A binder for this site on the DUF503 domain-containing protein from Actinomycetota faced a mixed chemical problem: it had to cover a sheet lined with small side chains and a greasy helix beside it, while accommodating the charged groups around both.

Target sequence: MAGGFVAVLVIDAHFPDAGSLKGKRKELSSLKAQLHQRLGCAVAETGHQDLWQRAELTVALTSGSLPALDAAADRVQRWLDERMPQGVRVDRHVVSIEDLWSIDQ

The starting design was a helical minibinder of 80 residues: QAARRFGRSQARRYVLIFFVAMAAFLEEISREGKNEELLEEFEEIMDEAEDKDVDPEEMDELFEEGIRLFREALRRAERQ

Predicted starting complex, target first:
């Protein structure tokens, strides 16, 4: 439990049809809710807040098993690809929970 | 401290990424039927930190509070 792993997916998403920040925020709110509720991810918007047609989201998943963690991250990536056919870039990083602690120190 | 280490323009982003990673761990602990209140508090801090108007001092305060909540959750998990 304390020796688990975290996968962090940094997602660069584009909203080419958004015509306002309000329109983008509505799409993002829906996306964040689905990532959290359907896919079990912790999620936050981490960049591009001022842009109408772009957002950076960061999601995180945990597991004590690296194979299970990779499978879960792959499921998130596939879900994003299906939902955002215009394209999304995902950078995946895996760190141990212990390493998170040491960065704070 | 995060602002000093990473510079102003990058500190907010790194703090938020850290919070998301910590939140994922807290959600895992919460599924075991403990720490739901700590998770709710942590999520409120994350929501506040996502606000674009948060200045660096506020960000440092939110980070320190998030770290305190995370440490408390780890402490409770060790007792289980």
């Amino acid at each position: 439990m304390a020796g688990g792993f975290v996968a962090v997916l940094v997602i660069d998403a584009h909203f080419p049809d958004a015509g306002s920040l309000k329109g983008k925020r509505k799409e993002l709110s829906s996306l964040k809710a689905q990532l959290h509720q359907r896919l079990g991810c912790a999620v936050a918007e981490t960049g591009h807040q001022d842009l109408w047609q772009r957002a950076e989201l960061t999601v995180a998943l945990t597991s004590g098993s690296l194979p299970a963690l990779d499978a879960a991250a792959d499921r998130v990536q596939r879900w994003l690809d299906e939902r955002m056919p215009q394209g999304v870039r995902v950078d995946r990083h895996v760190v141990s929970i212990e390493d998170l602690w040491s960065i704070d120190q | 401290q995060a602002a000093r280490r990473f510079g102003r323009s990058q500190a907010r982003r790194y703090v938020l990424i850290f919070f998301v990673a910590m939140a994922a761990f807290l959600e895992e602990i919460s599924r075991e039927g403990k720490n739901e209140e700590l998770l709710e508090e942590f999520e409120e801090i994350m929501d506040e930190a996502e606000d674009k108007d948060v200045d660096p001092e506020e960000m440092d305060e939110l980070f320190e509070e998030g770290i305190r909540l995370f440490r408390e959750a780890l402490r409770r998990a060790e007792r289980q």

A script chose the substitutions, applying each set to the running best. All structures and outcomes here were predicted by a model, and none was measured experimentally.

## Step 1: L16I, E27F, E50H

By the model's reckoning, the L16I/E27F/E50H variant was a far weaker binder than the starting design. Originally, binder L16 rested on target T46, and binder E27 hydrogen-bonded to target H36. Binder E50 formed a salt bridge with target K32 and a hydrogen bond to the backbone of target E45. The variant could not be placed reliably. Losing those polar links was a plausible cause, though no substitution was tested alone.

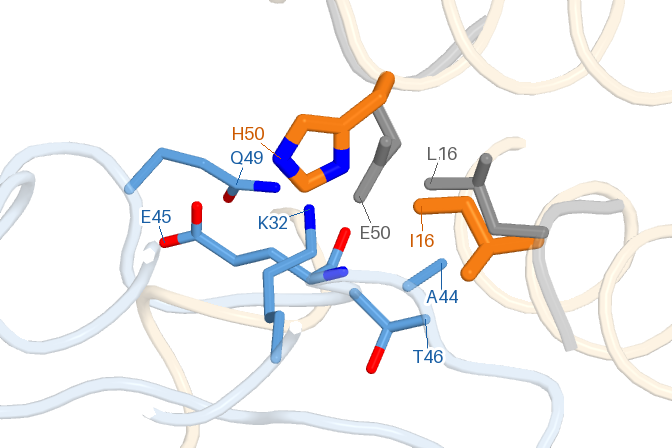
E50H and L16I overlaid on the earlier pose near target K32, E45 and T46, with old side chains gray, new ones orange and target residues blue. The close-ups each come from a single predicted structure, whose polar contacts are dashed; the text counts only contacts that most of the models share.

## Step 2: E27K, F63M

The binder with E27K and F63M was expected to bind about as avidly as the running best, so neither was kept. Binder K27 preserved the hydrogen bond to target H36, which can act as donor or acceptor, and also lay against target C41 and A42. Binder E28 picked up target T62, while position 63 had no lasting contact either way. The extra contacts brought no evident benefit.

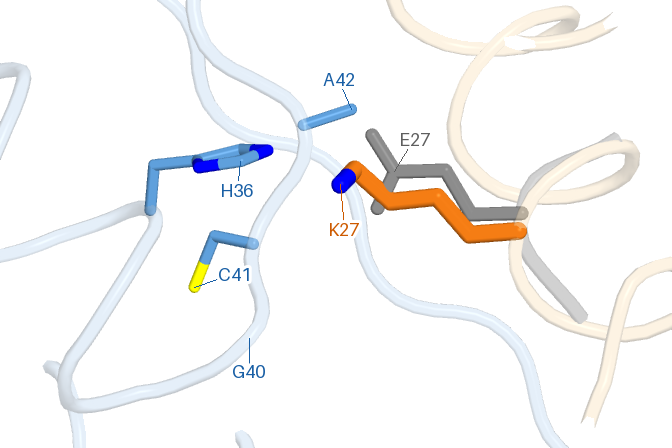
E27K beside target H36, C41 and A42.

## Step 3: A21Y, A24F

After A21Y and A24F, the binder was predicted to hold on far more loosely than the running best. Binder A21 had sat against target L100, and binder A24 against target A60 and L61. Alanine lets a helix approach closely, so two aromatic rings probably did not fit. No dependable complex emerged to confirm this.

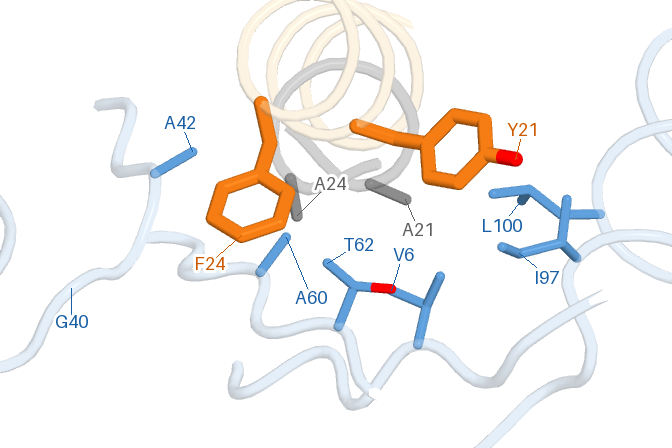
A21Y and A24F near target A60, I97 and L100.

## Step 4: A2L, F18L, V54P

The A2L/F18L/V54P variant was a stronger binder in the model and became the running best. Binder L18 touched target L100 and I103, just as phenylalanine had, while binder positions 2 and 54 made no persistent contact. The contacts did not explain the gain. Leucine may have fitted better, or proline may have stiffened its loop.

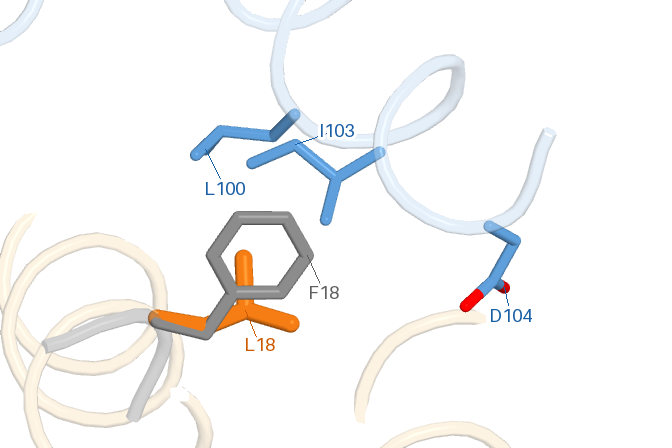
F18L beside target L100 and I103.

## Step 5: E27K, E50P

With E27K and E50P, the binder was expected to bind much less avidly than the running best, and its placement became uncertain. Binder E27 had only grazed the target, and lysine there had been tolerated in step 2, so suspicion fell on E50P. Proline removed the carboxylate that engaged target K32 and the E45 backbone, and may also have distorted the binder's third helix.

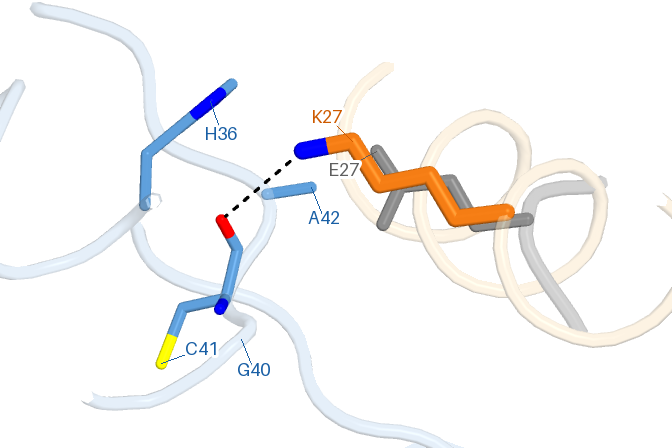
E27K with target H36, G40, C41 and A42.

## Step 6: R13H, I17N

After R13H and I17N, the modelled hold was far looser than the running best's. Binder R13 had formed a salt bridge with target E56, and binder I17 had covered target T46 and T58. Histidine is shorter and mostly neutral, and asparagine puts a polar amide in place of hydrocarbon. Either could explain why no convincing arrangement was found.

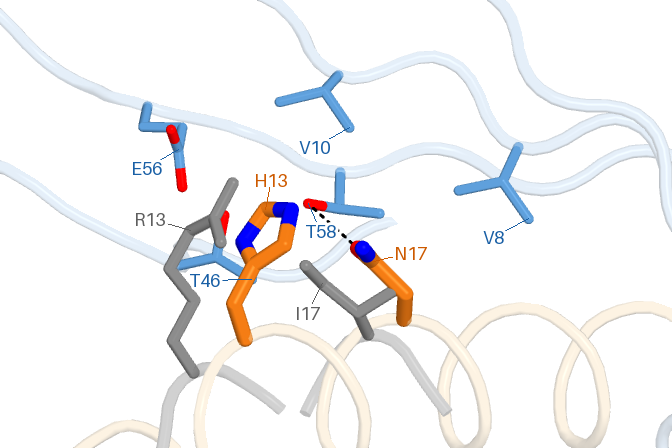
I17N and R13H near target T46, E56 and T58.

## Step 7: L18F, F63E, R71Q

The model judged the L18F/F63E/R71Q variant a weaker binder than the running best. Binder Q71 still leaned on target W101 but lost arginine's salt bridge to target D104. Binder F63 had brushed that same aspartate, and its acidic replacement made no steady contact. Position 18 kept its partners. A poorer charge match near D104 was a reasonable explanation, although reversing F18L may have contributed.

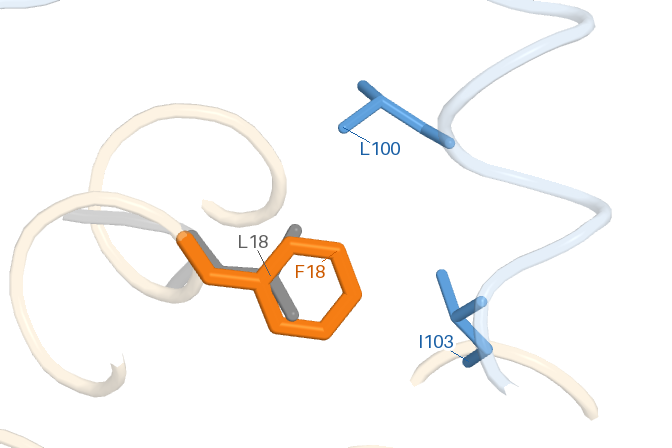
L18F beside target L100 and I103.

## Step 8: I17K, E50K, R71Q

The binder carrying I17K, E50K and R71Q was predicted to bind far less avidly than the running best. It lacked the side chains that had bridged to target K32 and D104, and settled into no clear position. In the old arrangement, binder K50 would have faced a like charge and K17 would have been partly buried against the target sheet, both probably costly.

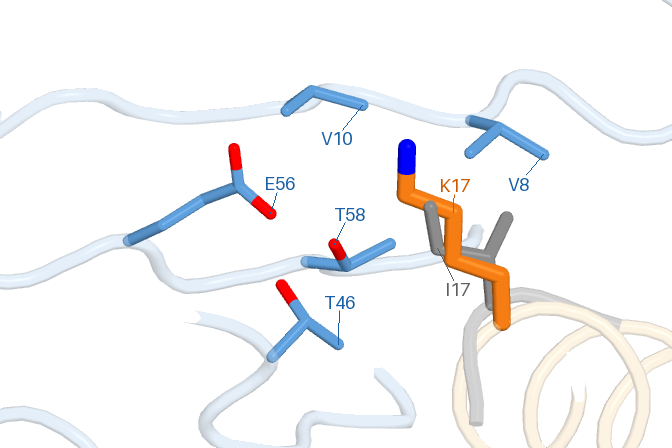
I17K overlaid on the earlier pose near target V10, T46 and T58.

## Step 9: R13K, F25K, F70M

After R13K, F25K and F70M, the computed grip was much looser than the running best's, with no trustworthy geometry. Binder F25 had contacted target I97, and binder F70 target W101. Introducing a charge beside that hydrophobic helix looked the harshest change. Still, lysine at 13 might not reproduce arginine's pairing with target E56, and methionine at 70 lacked the ring.

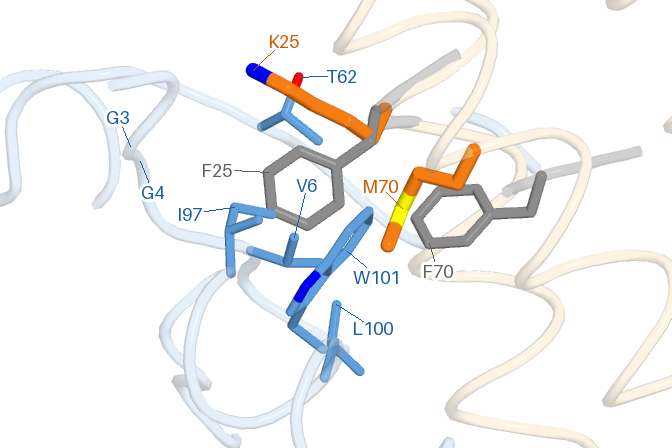
F25K and F70M near target I97, L100 and W101.

## Step 10: E50P, F70Y, R71F

As modelled, the E50P/F70Y/R71F variant was a far weaker binder than the running best. Binder E50 and R71 had paired with target K32 and D104, which neither proline nor phenylalanine can do. Tyrosine also added a hydroxyl to the ring that had met target W101. Without a reliable complex, the lost charge pairs remained only the likeliest cause.

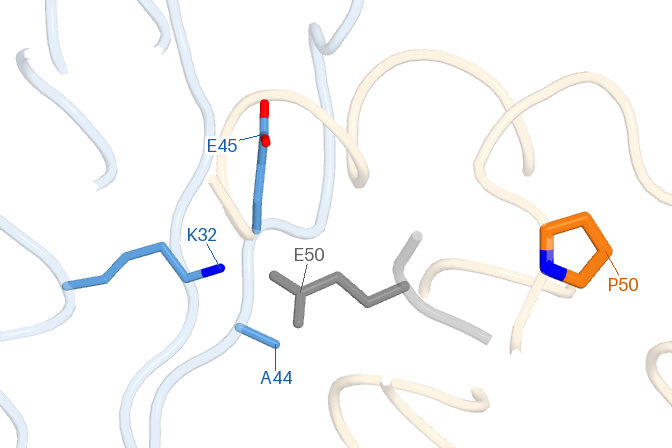
E50P overlaid on the earlier pose near target K32, A44 and E45.

## Step 11: L16K, A24V, F25S

The binder with L16K, A24V and F25S was expected to bind far less avidly than the running best, and had no well-defined position. Lysine put a charge where leucine had met target T46, and serine removed hydrophobic cover from target I97. Valine may have crowded target A60 and L61, consistent with step 3, although position 24 never changed alone.

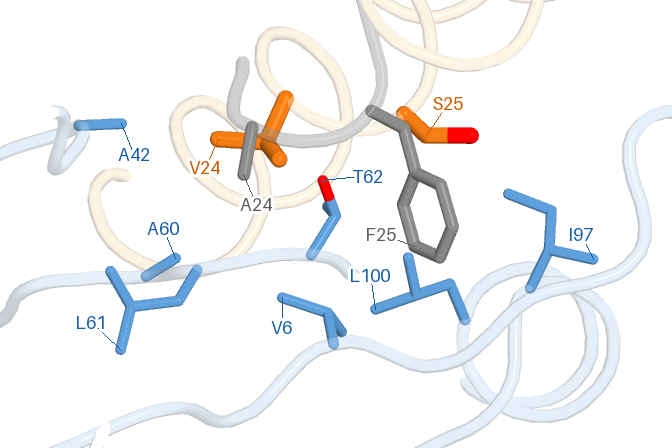
A24V and F25S overlaid on the earlier pose near target A60, L61 and I97.

## Step 12: R5Q, R13K, E50L

After R5Q, R13K and E50L, the binder was predicted to hold on far more loosely than the running best. Binder R5 had no regular target partner, which pointed to the other substitutions. Leucine suits a helix but cannot pair with target K32 or accept a side-chain hydrogen bond from the E45 backbone. R13K may have added to the loss, but the new contacts could not be established.

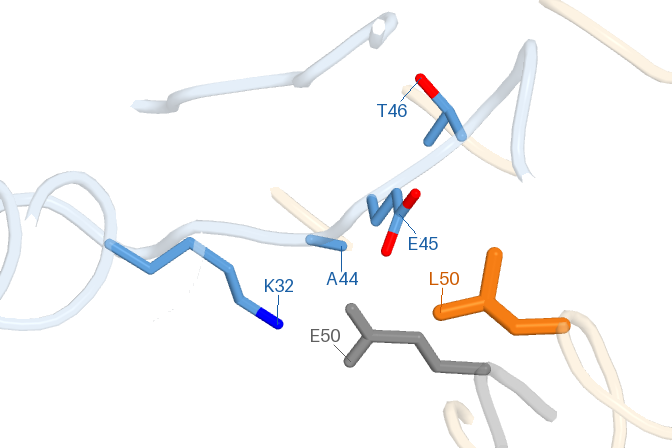
E50L near target K32, A44 and E45.

## Step 13: R5Q, E50K

By the model's estimate, the R5Q/E50K variant was a much weaker binder than the running best, with no credible docking. This was the cleanest evidence on binder E50, since R5 had made no steady contact. Reversing the charge opposite target K32 probably turned attraction into repulsion, although an indirect effect of R5Q could not be excluded.

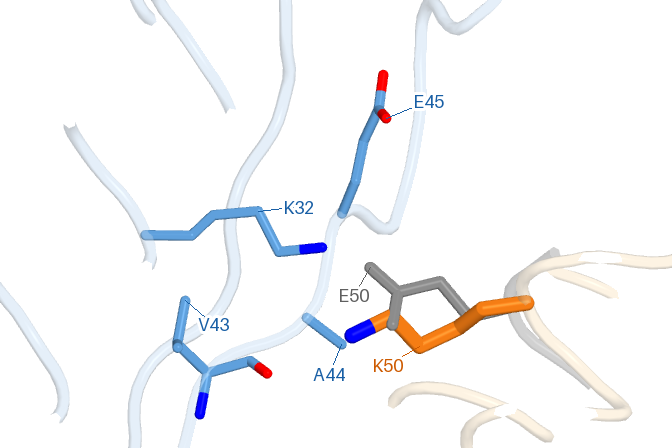
E50K overlaid on the earlier pose near target K32, A44 and E45.

## Step 14: R13Q, Y14F, R71K

With R13Q, Y14F and R71K, predicted binding was far less avid than for the running best, and the arrangement was unresolved. Binder Y14 had only skimmed target I103, so losing the charge opposite target E56 seemed more important. Lysine at 71 stayed positive but lacked the flat guanidinium group, which may have helped arginine engage target W101 and D104 together.

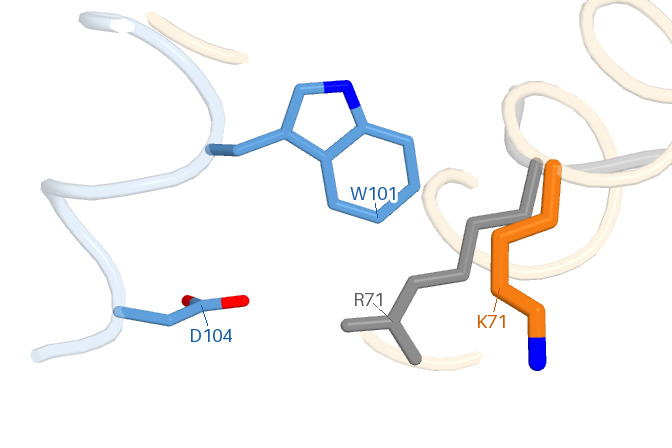
R71K overlaid on the earlier pose near target W101 and D104.

## Step 15: E32R, I67L

After E32R and I67L, the binder held on far more tightly in the model and became the running best. Binder I67 had scarcely reached target D104, whereas L67 nestled against both I103 and D104. Nearby, binder R71 gained a hydrogen bond to the backbone of target W101, binder R75 met that tryptophan, and binder L74 reached target I97.

Leucine branches farther from the backbone than isoleucine and favors helices, so it may have seated the fourth helix better. Binder position 32 had no consistent contact before or after, but its charge reversal could have helped indirectly.

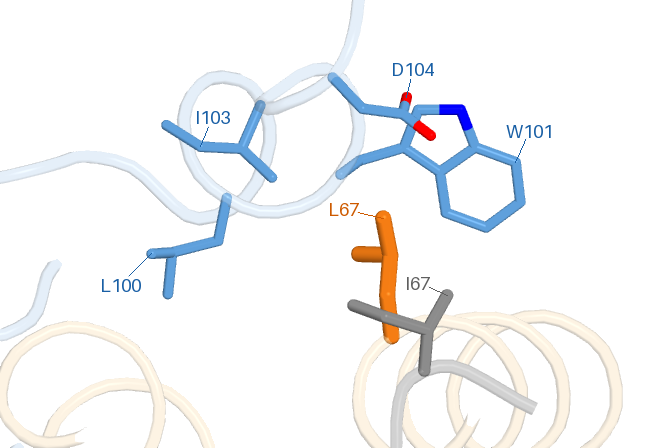
I67L beside target W101, I103 and D104.

## Step 16: F25V, K34G

The model rated the F25V/K34G variant a stronger binder than the running best, and both substitutions were carried forward. Binder F25 had by then spread across target G4, V6, T62 and I97, while valine touched only I97. Binder E28 gained target M1 and T62, and binder I29 also met M1, as binder E78 lost its packing and hydrogen bond there.

A smaller side chain that stayed hydrophobic, unlike the earlier lysine and serine, may have let the second helix settle closer. Glycine at 34 made no steady contact but could have relaxed the adjoining loop.

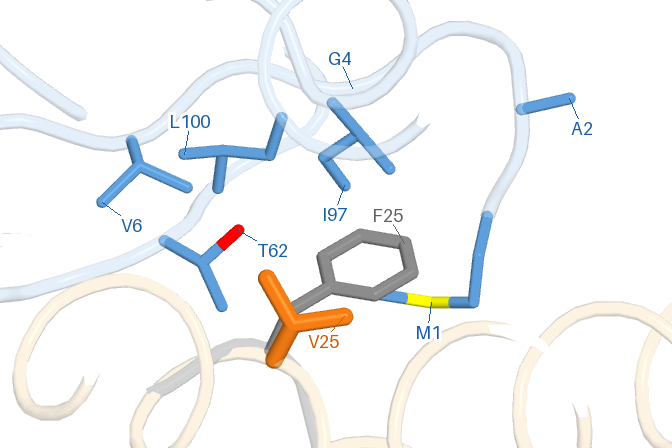
F25V near target M1, V6, T62 and I97.

## Step 17: D51N, L74I

The binder with D51N and L74I was expected to bind about as avidly as the running best, which stayed unchanged. Binder I74 kept target W101 but gave up M1 and I97, and binder R75 also left W101. Position 51 had no stable partner either way. The lost contacts did not explain the even result, and may simply have been dispensable.

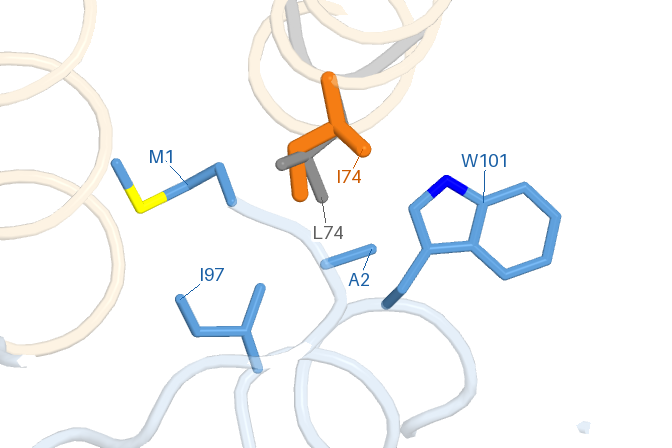
L74I near target M1, I97 and W101.

## The resulting design and its lessons

The overall best came from step 16 and was predicted to bind far more strongly than the start. It carried A2L, F18L, F25V, E32R, K34G, V54P and I67L.

Final sequence: QLARRFGRSQARRYVLILFVAMAAVLEEISRRGGNEELLEEFEEIMDEAEDKDPDPEEMDELFEEGLRLFREALRRAERQ

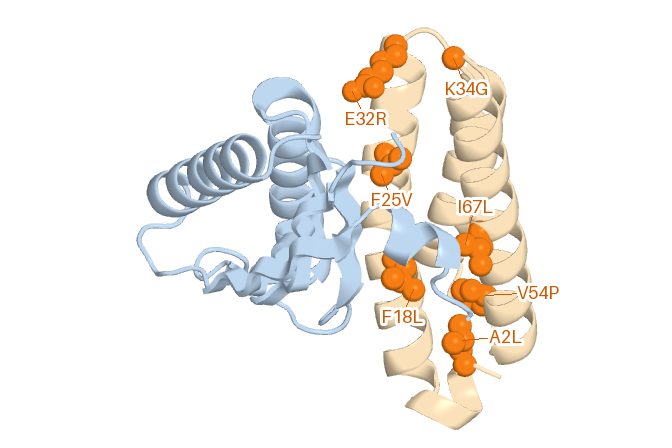
The final complex, with the target pale blue, the binder pale orange and side chains that differ from the start as orange spheres.

The predictions favored a closely fitting hydrophobic face on the binder's second helix. Binder L16, I17 and V20 covered the target sheet, although V20 was never varied. Alanine suited binder positions 21 and 24, and aliphatic residues at 18 and 25 met target I103 and I97. On the binder's fourth helix, L67, F70 and L74 lay along the target's C-terminal region, with isoleucine apparently acceptable at 74.

Around that core, the favored designs kept binder E50 paired with target K32, binder R13 with target E56, and binder R71 with target D104. The case for E50 was strongest, while binder position 27 accepted either glutamate or lysine. Because substitutions always came in groups, these preferences were inferences. The predictions argued against breaking those charge pairs, adding bulk at 21 or 24, and putting polar or charged side chains at 16, 17 or 25.